# Designing an antibody against a Geodermatophilus DUF4325 domain-containing protein

Target sequence: MTVPAVLPPIEVPQLSGGRERARALVDGLADRMGGATIVVDFRRMVAGTPSFADELVTRVLVDGGAALLRAEHVSREFGEYLLEAARDHGVAERLQTA

Starting antibody Fv, numbered sequentially along each chain: VH: QVQLQESGPGLVKPSETLSLTCTVSGFSLKRFVWHWVRQAPGKGLEWLGVILSSGVTAYNTPFTSRLTISVDTSKNQFSLKLSSVTAADTAVYYCARTDPHDDIHWGQGTLVTVSS VL: EIVLTQSPDFQSVTPKEKVTITCRASQSDLGAMHWYQQKPDQSPKLLIKHASESLSGIPSRFSGSGSGTDFTLTINSLEAEDAATYYCQQYDGLSLTFGQGTKLEIK

All structures and binding outcomes here are predictions from a modeled interface, not measurements.

## Step 1

What do heavy-chain V33M and H101R do together with light-chain A32F?

Prediction: They are predicted to diminish binding, so the starting design remains the current lead. Heavy-chain Val33 rests on target Thr49, while the other two positions graze target Arg19 and Glu20. The variant cannot be placed reliably, so contacts cannot show which larger side chain is responsible.

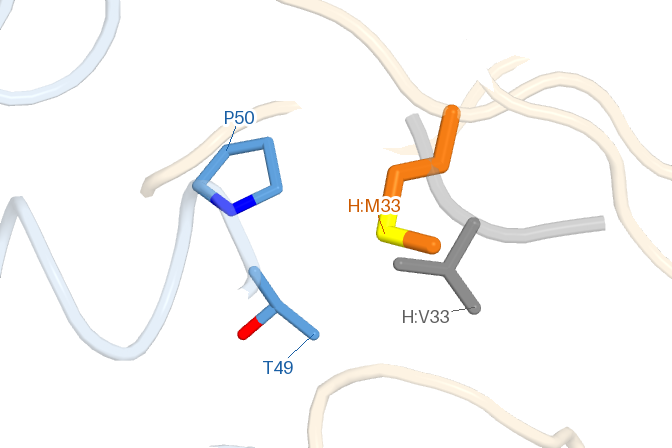
Heavy-chain V33M near target Thr49 and Pro50, with the old side chain gray, the new one orange and target residues blue. These views use one predicted model apiece and draw its polar contacts as dashes; the text counts only contacts that most of the models share.

## Step 2

How does the design respond to heavy-chain L52Q and P100R?

Prediction: This pair is predicted to boost binding and is carried forward. Heavy-chain Gln52 trades leucine's packing on target Ala47 for hydrogen bonds to target Tyr81 and the Gly48 backbone. Heavy-chain Arg100 keeps proline's backbone hydrogen bond to target Arg19, and adds packing on target Pro50 and salt bridges to Asp54 and Asp88. A long, positive side chain plausibly suits this acidic patch, though either replacement could supply the gain.

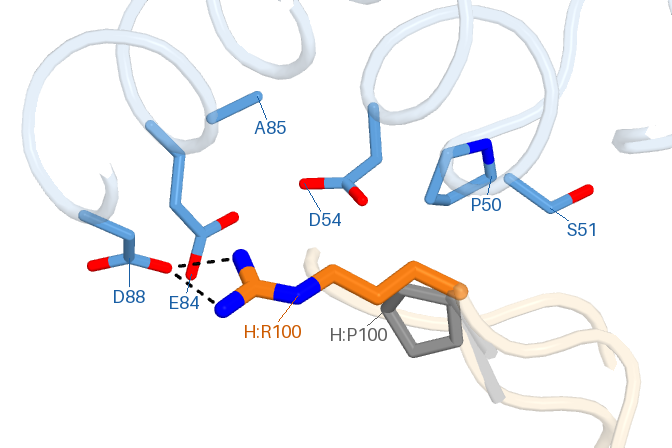
Heavy-chain P100R with target Pro50, Asp54, Glu84 and Asp88.

## Step 3

What follows from heavy-chain R31G with light-chain G31Y?

Prediction: Modeled binding is about unchanged, and neither replacement is kept. Heavy-chain Gly31 gives up arginine's packing and salt bridge with target Glu84, while light-chain Tyr31 only brushes target Glu20 and Arg21. That bridge may be dispensable, unless the tyrosine compensates.

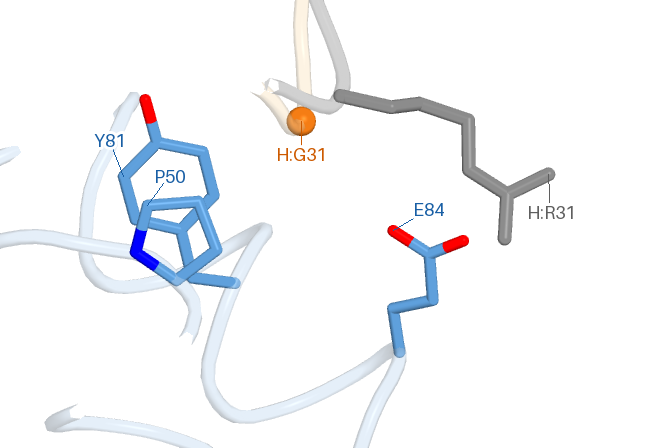
Heavy-chain R31G beside target Pro50, Tyr81 and Glu84.

## Step 4

Where do heavy-chain R31Y and R100P take the design?

Prediction: Together they are predicted to diminish binding, so the current lead stays. Heavy-chain Tyr31 lies against target Tyr81 and Glu84 but forms no salt bridge. Restoring heavy-chain Pro100 preserves the backbone bond to target Arg19 but removes the bridges to Asp54 and Asp88. Withdrawing both arginines from this acidic surface is a likely cause.

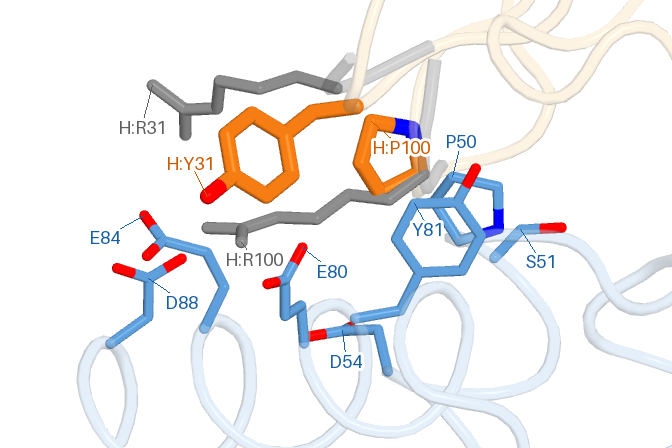
Heavy-chain R100P and R31Y with target Asp54, Tyr81, Glu84 and Asp88.

## Step 5

What happens with heavy-chain R100H and D102Y plus light-chain G93N?

Prediction: The trio is predicted to diminish binding greatly and is dropped. In the current lead, heavy-chain Arg100 bridges two target aspartates, and heavy-chain Asp102 hydrogen-bonds to target Ser51 and the Arg19 backbone. Light-chain Gly93 sits near target Gly17 and Gly18. The replacements may disrupt this network, but the variant has no dependable pose to confirm it.

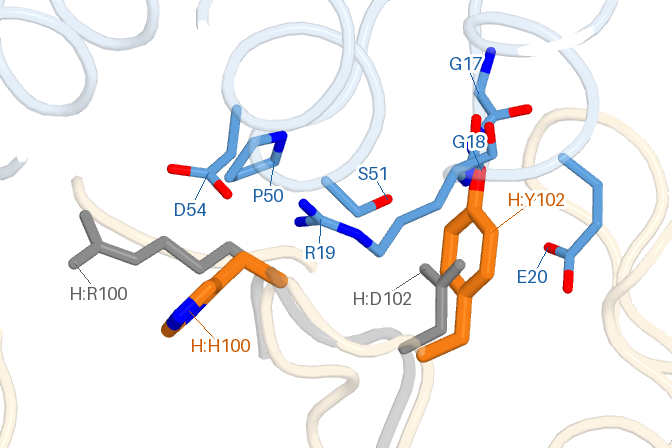
Heavy-chain R100H and D102Y laid onto the earlier design's pose, near target Arg19, Ser51 and Asp54.

## Step 6

How do heavy-chain S54N and R100M fare alongside light-chain D92Q?

Prediction: Computed binding holds roughly steady, and the current lead stays. Heavy-chain Asn54 still hydrogen-bonds to target Glu77, while light-chain Gln92 loses a backbone bond to target Arg21. Heavy-chain Met100 forms no salt bridges but still contacts target Pro50 and Asp54, suggesting that reach and packing matter here as well as charge.

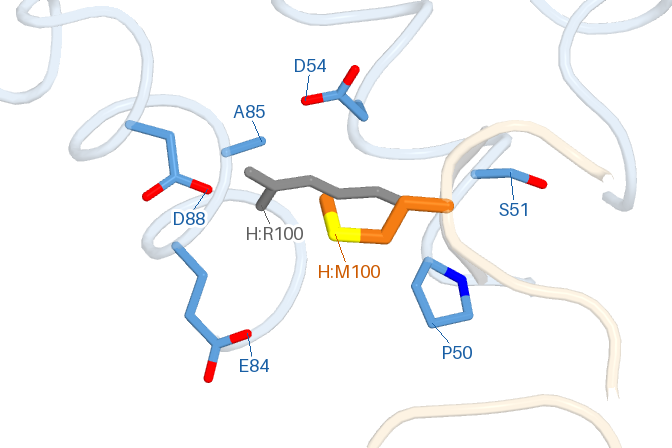
Heavy-chain R100M among target Pro50, Asp54 and Asp88.

## Step 7

What is the effect of heavy-chain F32R and D102K?

Prediction: They are predicted to diminish binding sharply and are discarded. Heavy-chain Phe32 only skims target Pro50, whereas heavy-chain Asp102 bonds to target Ser51 and the Arg19 backbone. Lysine's charged side chain cannot accept hydrogen bonds and might repel that arginine. Without a reliable pose, this remains an inference.

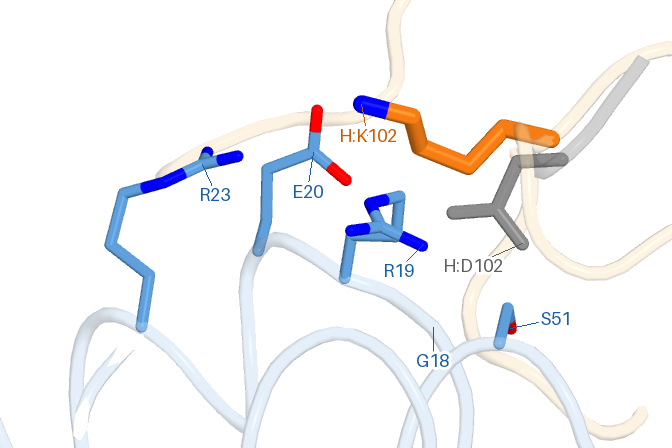
Heavy-chain D102K laid onto the earlier design's pose, near target Arg19, Glu20 and Ser51.

## Step 8

What comes of pairing heavy-chain S53K with light-chain L94Y?

Prediction: Little change in binding is expected, and neither is retained. Heavy-chain Lys53 loses serine's hydrogen bond to target Glu77 and, despite its opposite charge, hardly meets it. Light-chain Tyr94 keeps contact with target Thr49 and exchanges Leu15 for Ala47, shifting the packing without extending it.

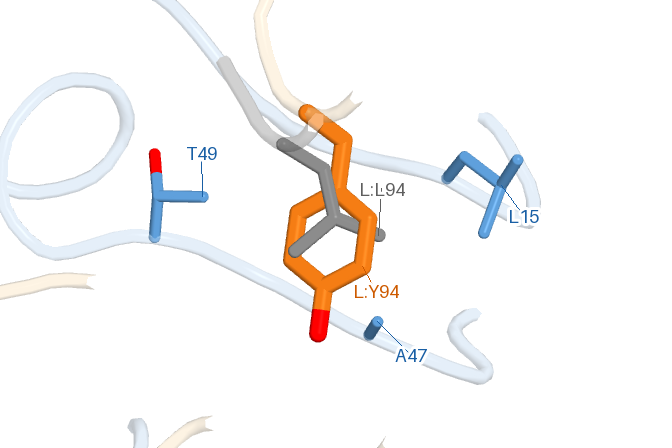
Light-chain L94Y with target Leu15, Ala47 and Thr49.

## Step 9

How do heavy-chain A58L and light-chain G31K affect binding?

Prediction: They are predicted to boost it, and both join the current lead. Heavy-chain Leu58 just reaches target Leu15, where alanine has no stable contact. Light-chain Lys31, like glycine, only grazes target Glu20. Added nonpolar surface or charge attraction could help, but these faint contacts do not explain the gain, especially as several others disappear.

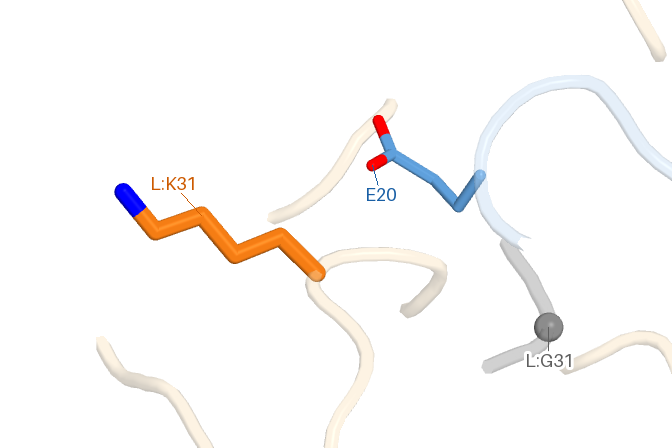
Light-chain G31K near target Glu20, with the old binder laid onto the new pose.

## Step 10

What do light-chain Y91G and L94F bring?

Prediction: The combination is predicted to boost binding and is adopted. Light-chain Leu94 contacts target Ala47 and Thr49, whereas Phe94 spans two target loops, Leu15 to Gly17 and Ala47 to Thr49. A flat ring plausibly suits their small residues and accessible backbone. Neither residue at light-chain position 91 makes stable contact here, although removing tyrosine may let the loop settle.

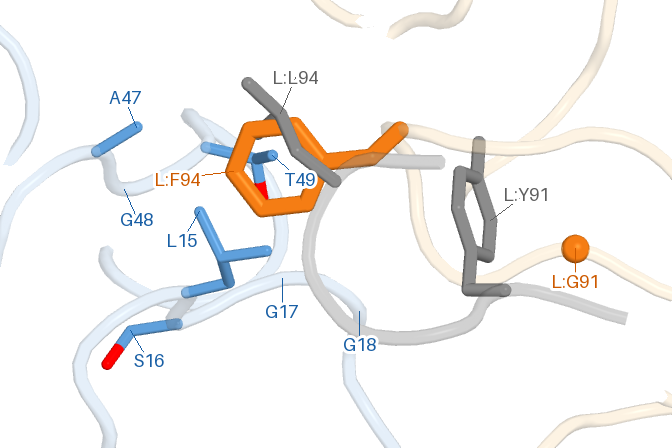
Light-chain L94F and Y91G beside target Leu15 to Gly18 and Ala47 to Thr49.

## Step 11

What results from heavy-chain F32Y with light-chain G93D?

Prediction: These replacements are predicted to diminish binding, leaving the current lead in place. Unlike glycine, light-chain Asp93 hydrogen-bonds to target Thr49, Ser51 and the Gly18 backbone. However, heavy-chain Tyr32 loses phenylalanine's faint contacts, and heavy-chain Gln52 and Ser54 lose bonds to target Tyr81 and Glu77, respectively. Those losses may outweigh the new bonds.

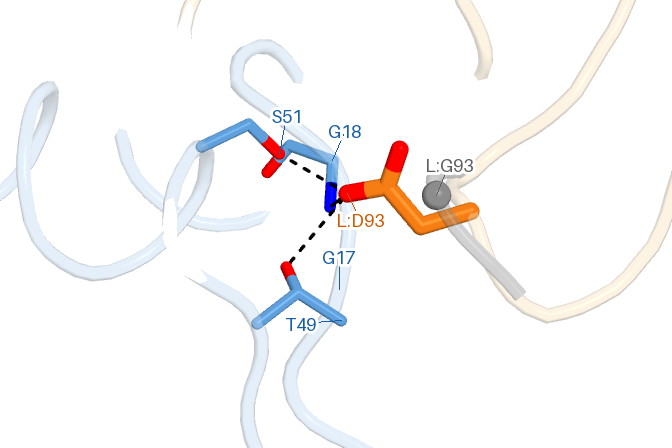
Light-chain G93D near target Gly18, Thr49 and Ser51.

## Step 12

How does the design take heavy-chain S54E and light-chain L30R?

Prediction: Binding is predicted to diminish greatly, so both are rejected. Heavy-chain Ser54 hydrogen-bonds to target Glu77; glutamate bonds to target Ser75 instead and puts a negative charge beside Glu77. Light-chain Arg30 gives up leucine's packing on target Arg21 and Ala24. Repulsion and lost packing could both contribute.

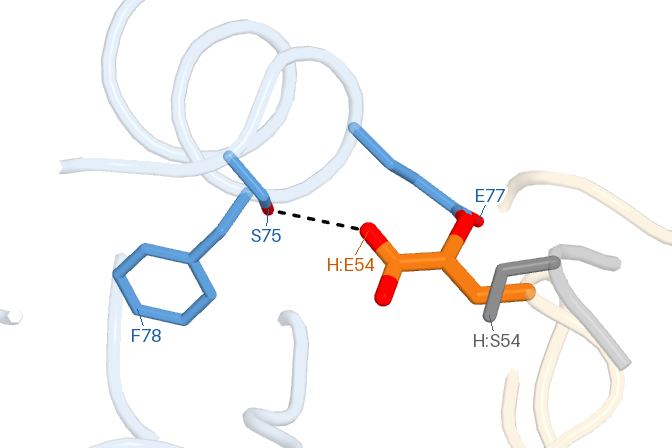
Heavy-chain S54E with target Ser75, Glu77 and Phe78.

## Step 13

What about heavy-chain S53H with light-chain G93T?

Prediction: This pair is predicted to diminish binding steeply and is set aside. Heavy-chain His53 keeps a hydrogen bond to target Glu77, and light-chain Thr93, like glycine, makes little contact. Elsewhere, heavy-chain Gln52, Ser54 and Asp102 lose bonds to target Tyr81, Glu77 and Arg19, respectively. The added bulk may shift how the antibody sits.

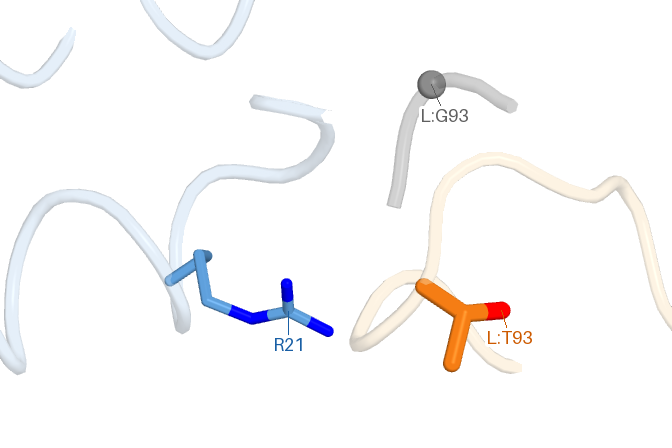
Light-chain G93T near target Arg21, with the old binder laid onto the new pose.

## Step 14

What happens when heavy-chain F32Y accompanies light-chain D29V and G93D?

Prediction: The three are predicted to boost binding and enter the current lead. Only D29V separates this variant from step 11, so it makes the difference in this combination. Yet light-chain Val29 has no stable contact, where aspartate grazes target Arg21. Heavy-chain Tyr32 and light-chain Asp93 merely brush the target, while heavy-chain Arg31 and Gln52 gain packing on target Glu84 and Glu77, respectively. The effect seems indirect, and the contacts leave its cause open.

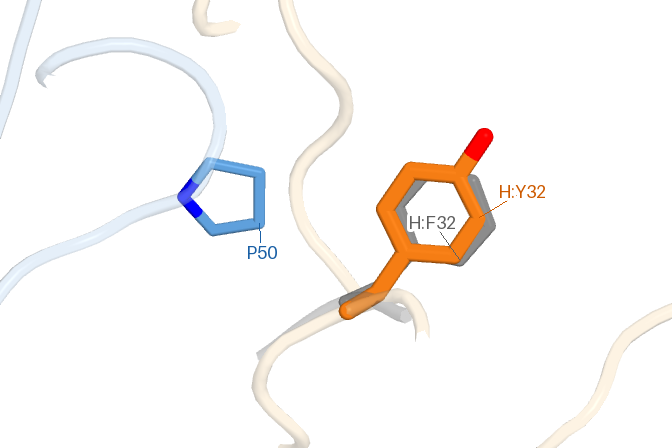
Heavy-chain F32Y beside target Pro50.

## Step 15

How do heavy-chain S53R and light-chain G91Y play out?

Prediction: They are predicted to diminish binding greatly, and the current lead stands. Heavy-chain Arg53 loses serine's side-chain bond to target Glu77 and bridges to target Glu84, which heavy-chain Arg31 releases. The new bridge thus appears to displace an existing one. Light-chain Tyr91 adds bulk near target Gly17 and Gly18 without firm contact.

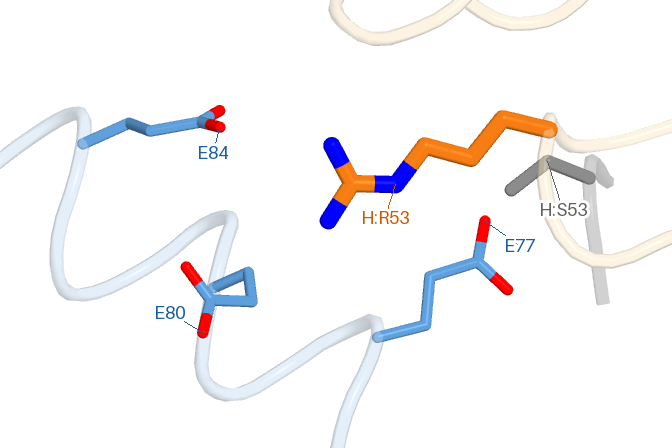
Heavy-chain S53R with target Glu77, Glu80 and Glu84.

## What this target wants from a binder

The best design comes from step 14 and is predicted to bind far better than the start. It carries heavy-chain F32Y, L52Q, A58L and P100R, and light-chain D29V, G31K, Y91G, G93D and L94F.

Final sequence: VH: QVQLQESGPGLVKPSETLSLTCTVSGFSLKRYVWHWVRQAPGKGLEWLGVIQSSGVTLYNTPFTSRLTISVDTSKNQFSLKLSSVTAADTAVYYCARTDRHDDIHWGQGTLVTVSS VL: EIVLTQSPDFQSVTPKEKVTITCRASQSVLKAMHWYQQKPDQSPKLLIKHASESLSGIPSRFSGSGSGTDFTLTINSLEAEDAATYYCQQGDDFSLTFGQGTKLEIK

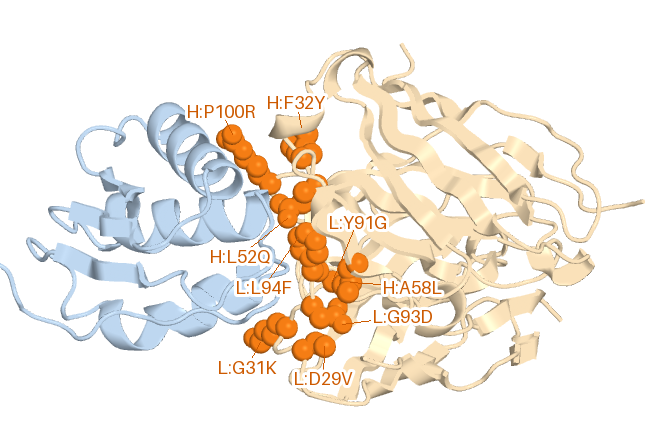
The final complex, with the target pale blue, the binder pale orange and side chains that differ from the start as orange spheres.

The predictions favor a long side chain at heavy-chain position 100, where arginine ends up against target Pro50 and Asp54 and bridges to Glu84 and Asp88. They favor keeping heavy-chain Asp102 as a hydrogen-bond acceptor for target Ser51 and the Arg19 backbone. Around target Glu77, they prefer neutral polar residues: heavy-chain Gln52, Ser53 and Ser54.

On the light chain, they favor a nonpolar ring at position 94 over target Leu15 and Ala47 to Thr49. Light-chain Leu30, Lys31 and Asp92 supply packing and complementary charge around target Glu20 and Arg21.

The predictions argue against replacing heavy-chain Asp102, placing an acid beside target Glu77, or restoring bulk at light-chain position 91. Larger residues at heavy-chain position 53 never accompany a gain. Because replacements come in groups, these preferences are inferences, best judged by what happens across the whole interface.